# Substitutions in a nanobody against a cyanobacterial Rieske (2Fe-2S) domain-containing protein

Target sequence: MRRRTFLSWAGFGWMMSRIPAALTAFLAACTGQQRSATGLETVGTIADLDAKGILQTESPAPILVIRNPTDPKTLIAVNSTCTHQGCLVAWNAERKSFVCPCHGAAYAADGSVQKEPATKALTTYPVQVDGQNVQVKLG

Starting nanobody (both chains numbered sequentially): QVQLVESGGGLVQAGGSLRLSCAASGIKFDLYYMAWYRQDPGKQRALVARIGRNGGTAYDDSVKGRFTISRDNAKNTVHLQMNSLKPEDTAVYYCNALYLIDAEAYWGQGTQVTVSS

Co-folded model of the target and the binder:
Amino acid sequence: MRRRTFLSWAGFGWMMSRIPAALTAFLAACTGQQRSATGLETVGTIADLDAKGILQTESPAPILVIRNPTDPKTLIAVNSTCTHQGCLVAWNAERKSFVCPCHGAAYAADGSVQKEPATKALTTYPVQVDGQNVQVKLG
Amino acid sequence: QVQLVESGGGLVQAGGSLRLSCAASGIKFDLYYMAWYRQDPGKQRALVARIGRNGGTAYDDSVKGRFTISRDNAKNTVHLQMNSLKPEDTAVYYCNALYLIDAEAYWGQGTQVTVSS
């Protein structure tokens, strides 16, 4: 006879304890806005950069990150849009240059023009390392 | 052997639609930036649309709202849906695959798109 009375009270208490967990999950959804306020975008890790030779992102802009070939402690981030006609450039480590596959334009590691038909440098961005993460300041 | 094979080009009336397809073989497709370029007679190739490894897209201003690029990594294909076609869209359209390490790039043979007025 005691078990039936206990089960009815336990059922009510259990259902009321779930309401606070739903409110907690709702507050966690707001963390995505913090990224926009700083202008910093994580584009990858140092381990990935060293394994692959580059980091890249597509959004909000097409960005390539490399180690400076003349000072590997320094990272360089460029907009990978070729300034000639908007093709994407790629990094050629042997030539130490960004090379456009469309018409053969080339840029130094600092984004400066090395070869026609480009006449304007690539846009560069500040880049930093936070723990393992490589971050680029956009905007 | 790397191959990019375009299809879906042809003749269409202004205001019509075409869907271009590009089938890739011989590459690890999910590692490549995919793009469509077009070349008018006597001119240099120009970017139409690109799609990144994670699906991020960019379009030339002249095609925004009319063209949509998409990719299917399971089928190793990239597509260009071309709506509201205009005579100025007449060009040879090329599929491009770009691996950003070592500037490895591949091009298809191109497919003709002709838009009649």
């Amino acid at each position: 006879m005691r078990r039936r009375t206990f089960l009815s009270w336990a059922g009510f208490g259990w259902m009321m304890s779930r309401i606070p967990a739903a409110l907690t999950a709702f507050l966690a959804a707001c963390t995505g806005q913090q990224r926009s306020a700083t202008g910093l975008e994580t584009v990858g890790t140092i381990a990935d950069l060293d394994a692959k030779g580059i980091l890249q992102t597509e959004s909000p802009a097409p960005i390539l990150v490399i180690r400076n070939p003349t000072d590997p402690k320094t990272l360089i981030a460029v907009n990978s849009t070729c300034t000639h006609q908007g093709c994407l450039v790629a990094w050629n480590a042997e030539r130490k240059s960004f090379v456009c596959p469309c018409h053969g334009a080339a840029y130094a590691a600092d984004g400066s023009v090395q070869k026609e038909p480009a006449t304007k440098a690539l846009t560069t961005y500040p880049v930093q390392v936070d723990g393992q993460n490589v971050q680029v300041k956009l905007g | 052997q790397v191959q990019l094979v375009e299809s879906g080009g042809g003749l269409v009336q202004a205001g019509g639609s075409l869907r271009l397809s590009c089938a890739a073989s011989g590459i690890k497709f999910d590692l490549y930036y995919m793009a469509w370029y077009r070349q008018d007679p006597g001119k240099q190739r120009a970017l139409v649309a690109r799609i990144g490894r994670n699906g991020g897209t960019a379009y030339d201003d002249s095609v925004k709202g009319r063209f949509t690029i998409s990719r299917d990594n399971a089928k190793n294909t990239v597509h260009l849906q071309m709506n509201s076609l205009k005579p100025e869209d007449t060009a040879v359209y090329y599929c491009n695959a770009l691996y950003l390490i070592d500037a490895e790039a591949y091009w298809g043979q191109g497919t003709q798109v002709t838009v009649s007025s």

All structures are modeled, so every binding effect is a prediction rather than a measurement.

## R50V/G56R/L100W

Here R50V/G56R/L100W is examined. In the starting reference, CDR2 residues R50 and G56 contact target P62/L88 and E58, respectively, while L100 in CDR3 packs against target Q56 and L64 and pairs backbones with W91. Predicted binding is diminished. No reliable binding pose emerges, leaving the cause unresolved.

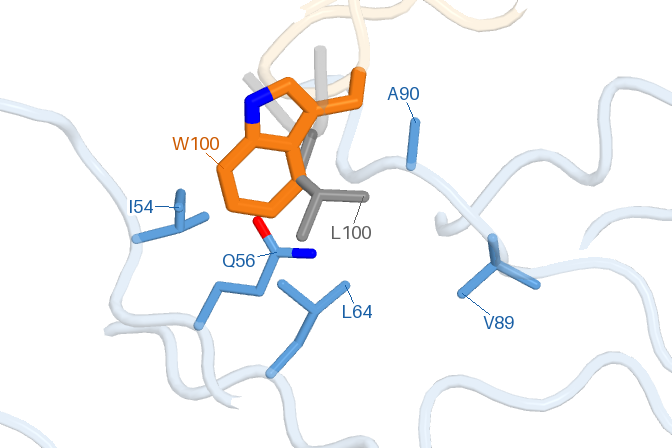
L100W (old side chain gray, new orange) near target Q56, L64 and A90 (blue). Here and below, any dashes link polar atoms that lie close in one sampled model; a bond that most other predictions lack is treated as absent in the text.

## R50N

The R50N change, which shortens the side chain lying against target P62 and L88, seems to hurt predicted binding. Again the complex cannot be modeled with confidence. Asparagine may be too short to cover this nonpolar patch.

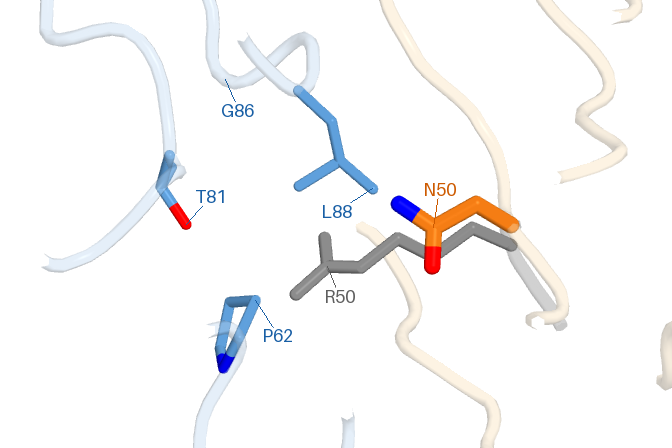
R50N near target P62, G86 and L88.

## L100Q

Binder L100 touches target Q56 and L64 with a side chain that cannot form hydrogen bonds. The effect of L100Q on modeled binding is favorable, and the variant becomes the reference.

Glutamine keeps the L64 contact and W91 backbone pairing, packs against A90, and hydrogen-bonds to target Q56, S80 and the V89 backbone. Its amide probably satisfies polar groups that leucine only covers, outweighing a lost contact between binder R50 and target P62.

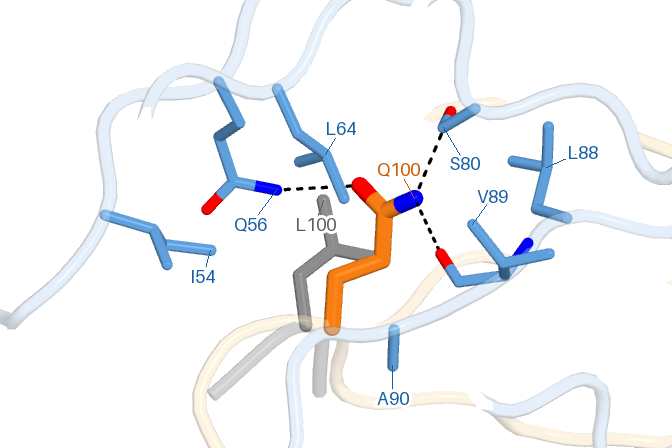
L100Q among target Q56, L64, S80 and V89.

## N54L/G56S

In CDR2, N54 packs against target E58 and binds it through the backbone, while G56 now only grazes it. If N54L/G56S were made, binding would probably be improved, so both substitutions are carried forward.

L54 preserves the asparagine's contacts, and S56 adds packing and side-chain and backbone hydrogen bonds to E58, plausibly anchoring the loop. Binder D102 also regains backbone pairing with target W91.

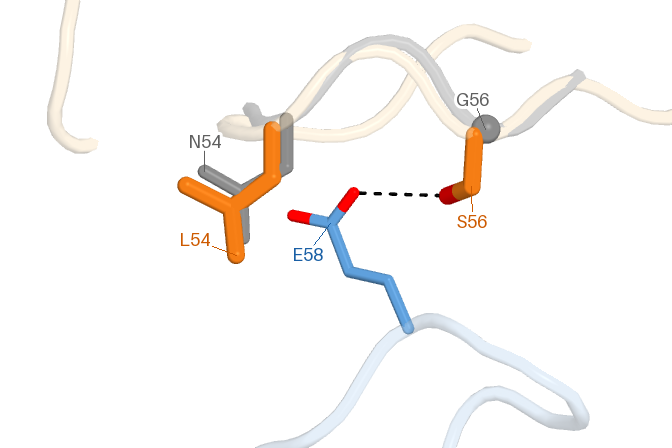
N54L/G56S beside target E58.

## L54R/Q100L/I101K

Binder L54 contacts target E58, Q100 holds its polar network, and I101 rests on target I54. For the L54R/Q100L/I101K variant, predicted affinity declines sharply.

R54 and K101 retain their predecessors' contacts, but leucine cannot make the glutamine's side-chain hydrogen bonds. That loss is the likeliest cause, although the added charges may contribute.

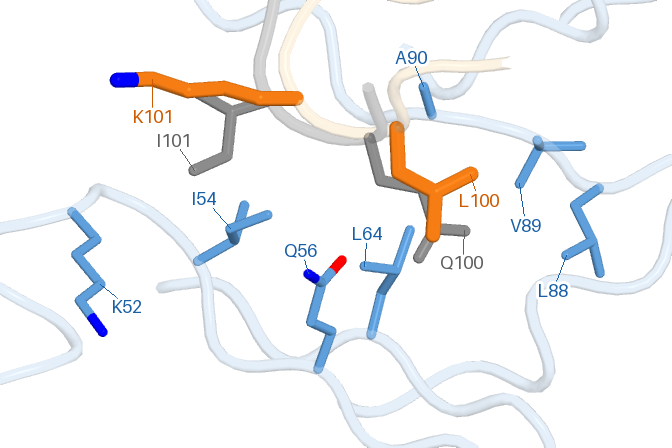
Q100L/I101K near target K52, I54, Q56 and L64.

## Q100I/I101V

Here Q100I/I101V is examined, altering the CDR3 residues that hydrogen-bond to target Q56, S80 and V89 and touch I54. Predicted binding is greatly diminished.

V101 still reaches I54, but I100 loses those hydrogen bonds, and binder D102 releases target W91. Added packing against target P101 and C102 apparently cannot compensate.

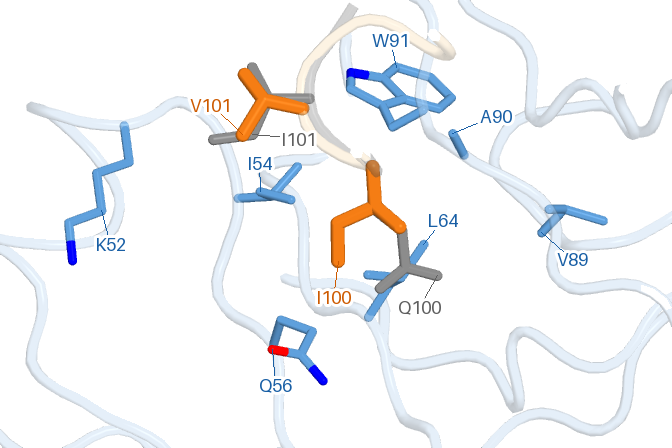
Q100I/I101V near target I54, Q56, L64 and W91.

## S56G/I101L/D102G

Binder S56, I101 and D102 contact target E58, I54 and W91, respectively. The S56G/I101L/D102G change seems to hurt modeled binding badly. No dependable pose is found. Two new glycines could loosen both loops, but individual effects cannot be separated.

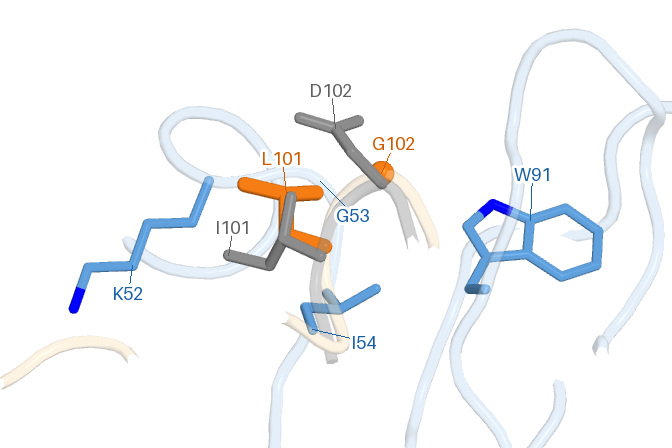
I101L/D102G near target K52, I54 and W91.

## D30S/Q100L

D30 in CDR1 has no stable target contact, whereas Q100 bonds to target Q56, S80 and V89. The predicted effect of D30S/Q100L is detrimental.

S30 also stays unengaged, and L100 retains packing and backbone pairing. The missing amide hydrogen bonds therefore offer the simplest explanation.

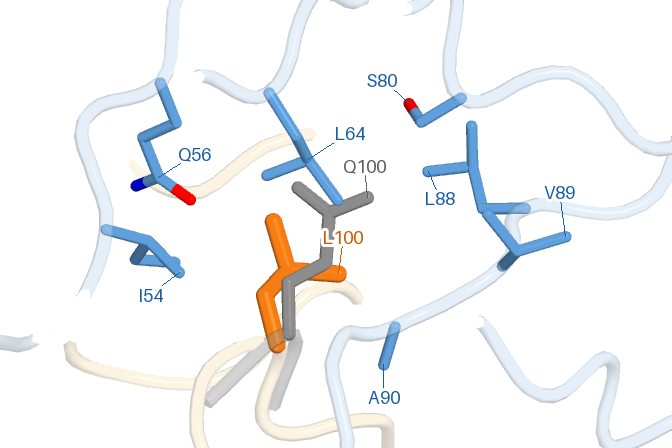
Q100L among target Q56, L64, S80 and V89.

## I101V/D102R

Binder I101 lies against target I54, and D102 pairs backbones with W91. If I101V/D102R were made, binding would probably be improved. This variant becomes the reference.

V101 keeps the I54 contact, while R102 only brushes W91. The gain may arise indirectly: binder A103 now packs against target A90 and N92, and R50 hydrogen-bonds to the target G86 backbone. Valine's presence here also suggests that Q100I drove the decline of Q100I/I101V.

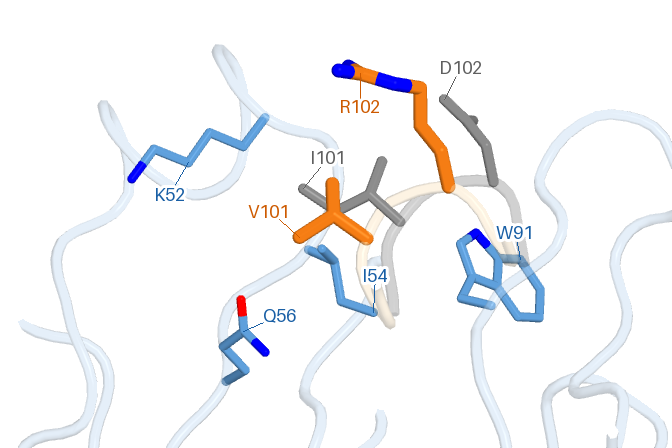
I101V/D102R near target I54 and W91.

## Y33F/R53S/L98I

Y33 in CDR1 and L98 in CDR3 both pack against target L88, while Y33 and the backbone of binder R53 contact E58. For the Y33F/R53S/L98I variant, predicted affinity declines steeply.

F33 keeps its packing and adds target Q56, and S53 gains a hydrogen bond to E58, but branched I98 leaves L88 for target P101. Uncovering L88 may be costly, though these contacts do not clearly explain so large a drop.

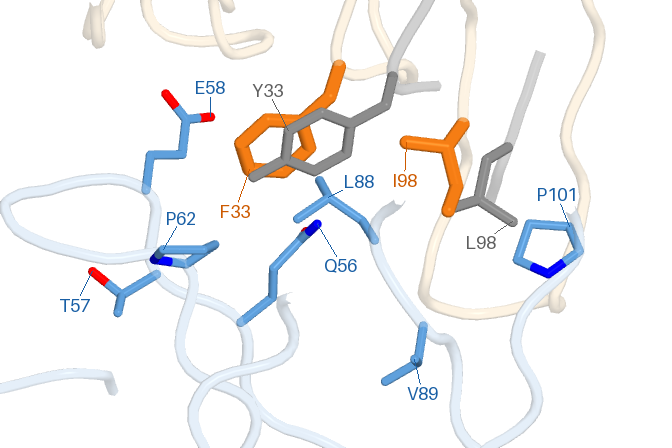
Y33F/L98I near target E58, L88 and P101.

## L54S/S56G

Here L54S/S56G is examined. Both original residues pack against and hydrogen-bond to target E58. Predicted binding is diminished.

S54 trades packing for another hydrogen bond, while G56 scarcely reaches E58. A hydroxyl at position 54 apparently cannot replace the combined contacts of leucine and S56.

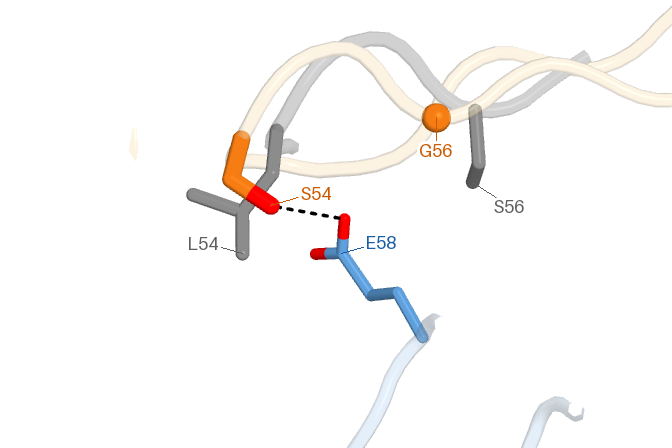
L54S/S56G beside target E58.

## R50Y/A58K/A105N

Binder R50 contacts target L88 and the G86 backbone, A58 has no steady partner, and A105 skims target P101. The R50Y/A58K/A105N change seems to help predicted binding, and all three substitutions enter the reference.

Y50 keeps the L88 packing, K58 takes over the G86 hydrogen bond, and N105 settles against P101. Dividing arginine's roles between an aromatic ring and an amine may suit this surface, but no substitution is tested alone.

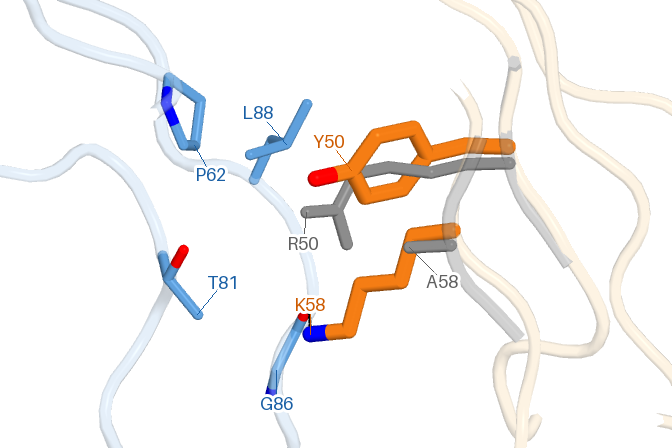
R50Y/A58K near target G86 and L88.

## Y50R/Q100G

Binder Y50 covers target L88, and Q100 bridges target Q56, S80 and V89. The effect of Y50R/Q100G on modeled binding is strongly detrimental. The binder has no trustworthy pose. Since earlier references accommodate R50, removing the glutamine side chain is the more likely cause.

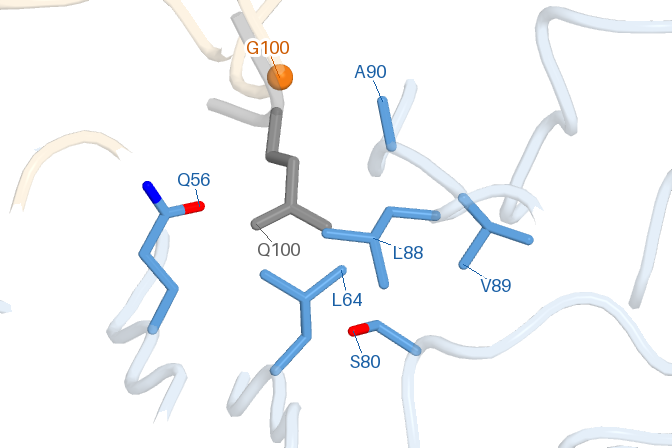
Q100G among target Q56, L64, S80 and V89.

## D30S/L31E/R102N

Binder D30 and L31 lack stable target contacts, and R102 grazes target W91. If D30S/L31E/R102N were made, binding would probably be about the same, so the reference stands.

S30 and N102 remain peripheral. E31 forms a salt bridge with target K52 and binder L98 reaches target P101, but Q100 loses its bond to target S80. These changes may offset one another.

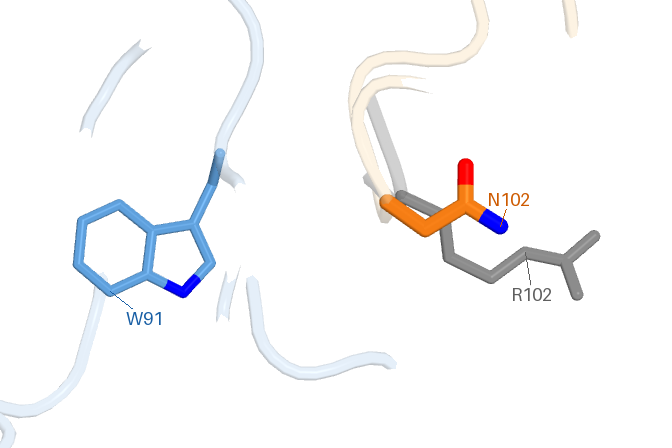
R102N beside target W91.

## L54S/Q100L

Binder L54 packs against target E58, while Q100 combines side-chain hydrogen bonds with backbone pairing to target W91. For the L54S/Q100L variant, predicted affinity declines greatly.

S54 again exchanges packing for a hydrogen bond, and binder S56 loses its backbone bond to E58. L100 keeps only packing, losing even the W91 pairing. Both loops are probably weakened together.

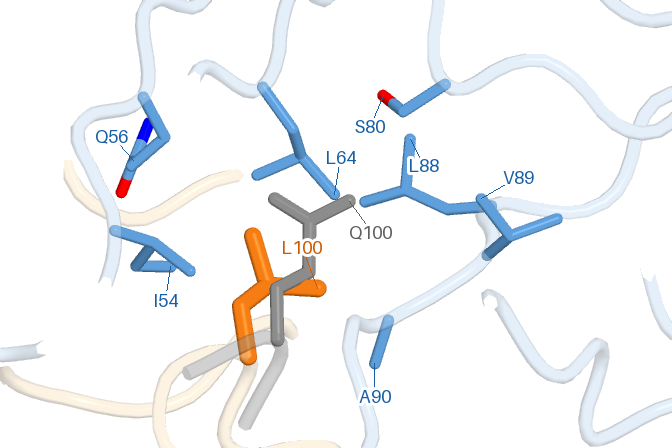
Q100L near target Q56, S80, V89 and A90.

## What the target favors

The best design carries R50Y/N54L/G56S/A58K/L100Q/I101V/D102R/A105N and is predicted to bind far better than the start, with a confidently modeled interface.

Final sequence: QVQLVESGGGLVQAGGSLRLSCAASGIKFDLYYMAWYRQDPGKQRALVAYIGRLGSTKYDDSVKGRFTISRDNAKNTVHLQMNSLKPEDTAVYYCNALYQVRAENYWGQGTQVTVSS

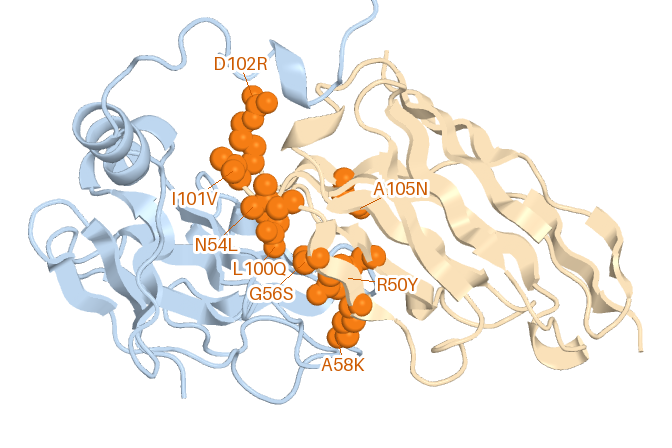
The final complex, with the target pale blue, the binder pale orange and substituted side chains as orange spheres.

The predictions most clearly favor glutamine at binder position 100, where it packs against target L64 and A90 while hydrogen-bonding to Q56, S80 and the backbones of V89 and W91. Beside it, valine at 101 suffices to cover target I54.

Around target E58, the models favor leucine at binder position 54 together with serine at 56. Target L88 appears to need nonpolar cover, supplied by binder Y33, L98 and a large residue at 50, with Y50/K58 also satisfying the G86 backbone. Framework residues Y37, Q44, R45 and L47 extend the interface across target C87, C102 and H103, but remain untested.

The predictions argue against purely nonpolar residues or glycine at binder position 100, short side chains at 50, and trading packing around target E58 or L88 for an extra hydrogen bond, although much of this evidence comes from combined substitutions.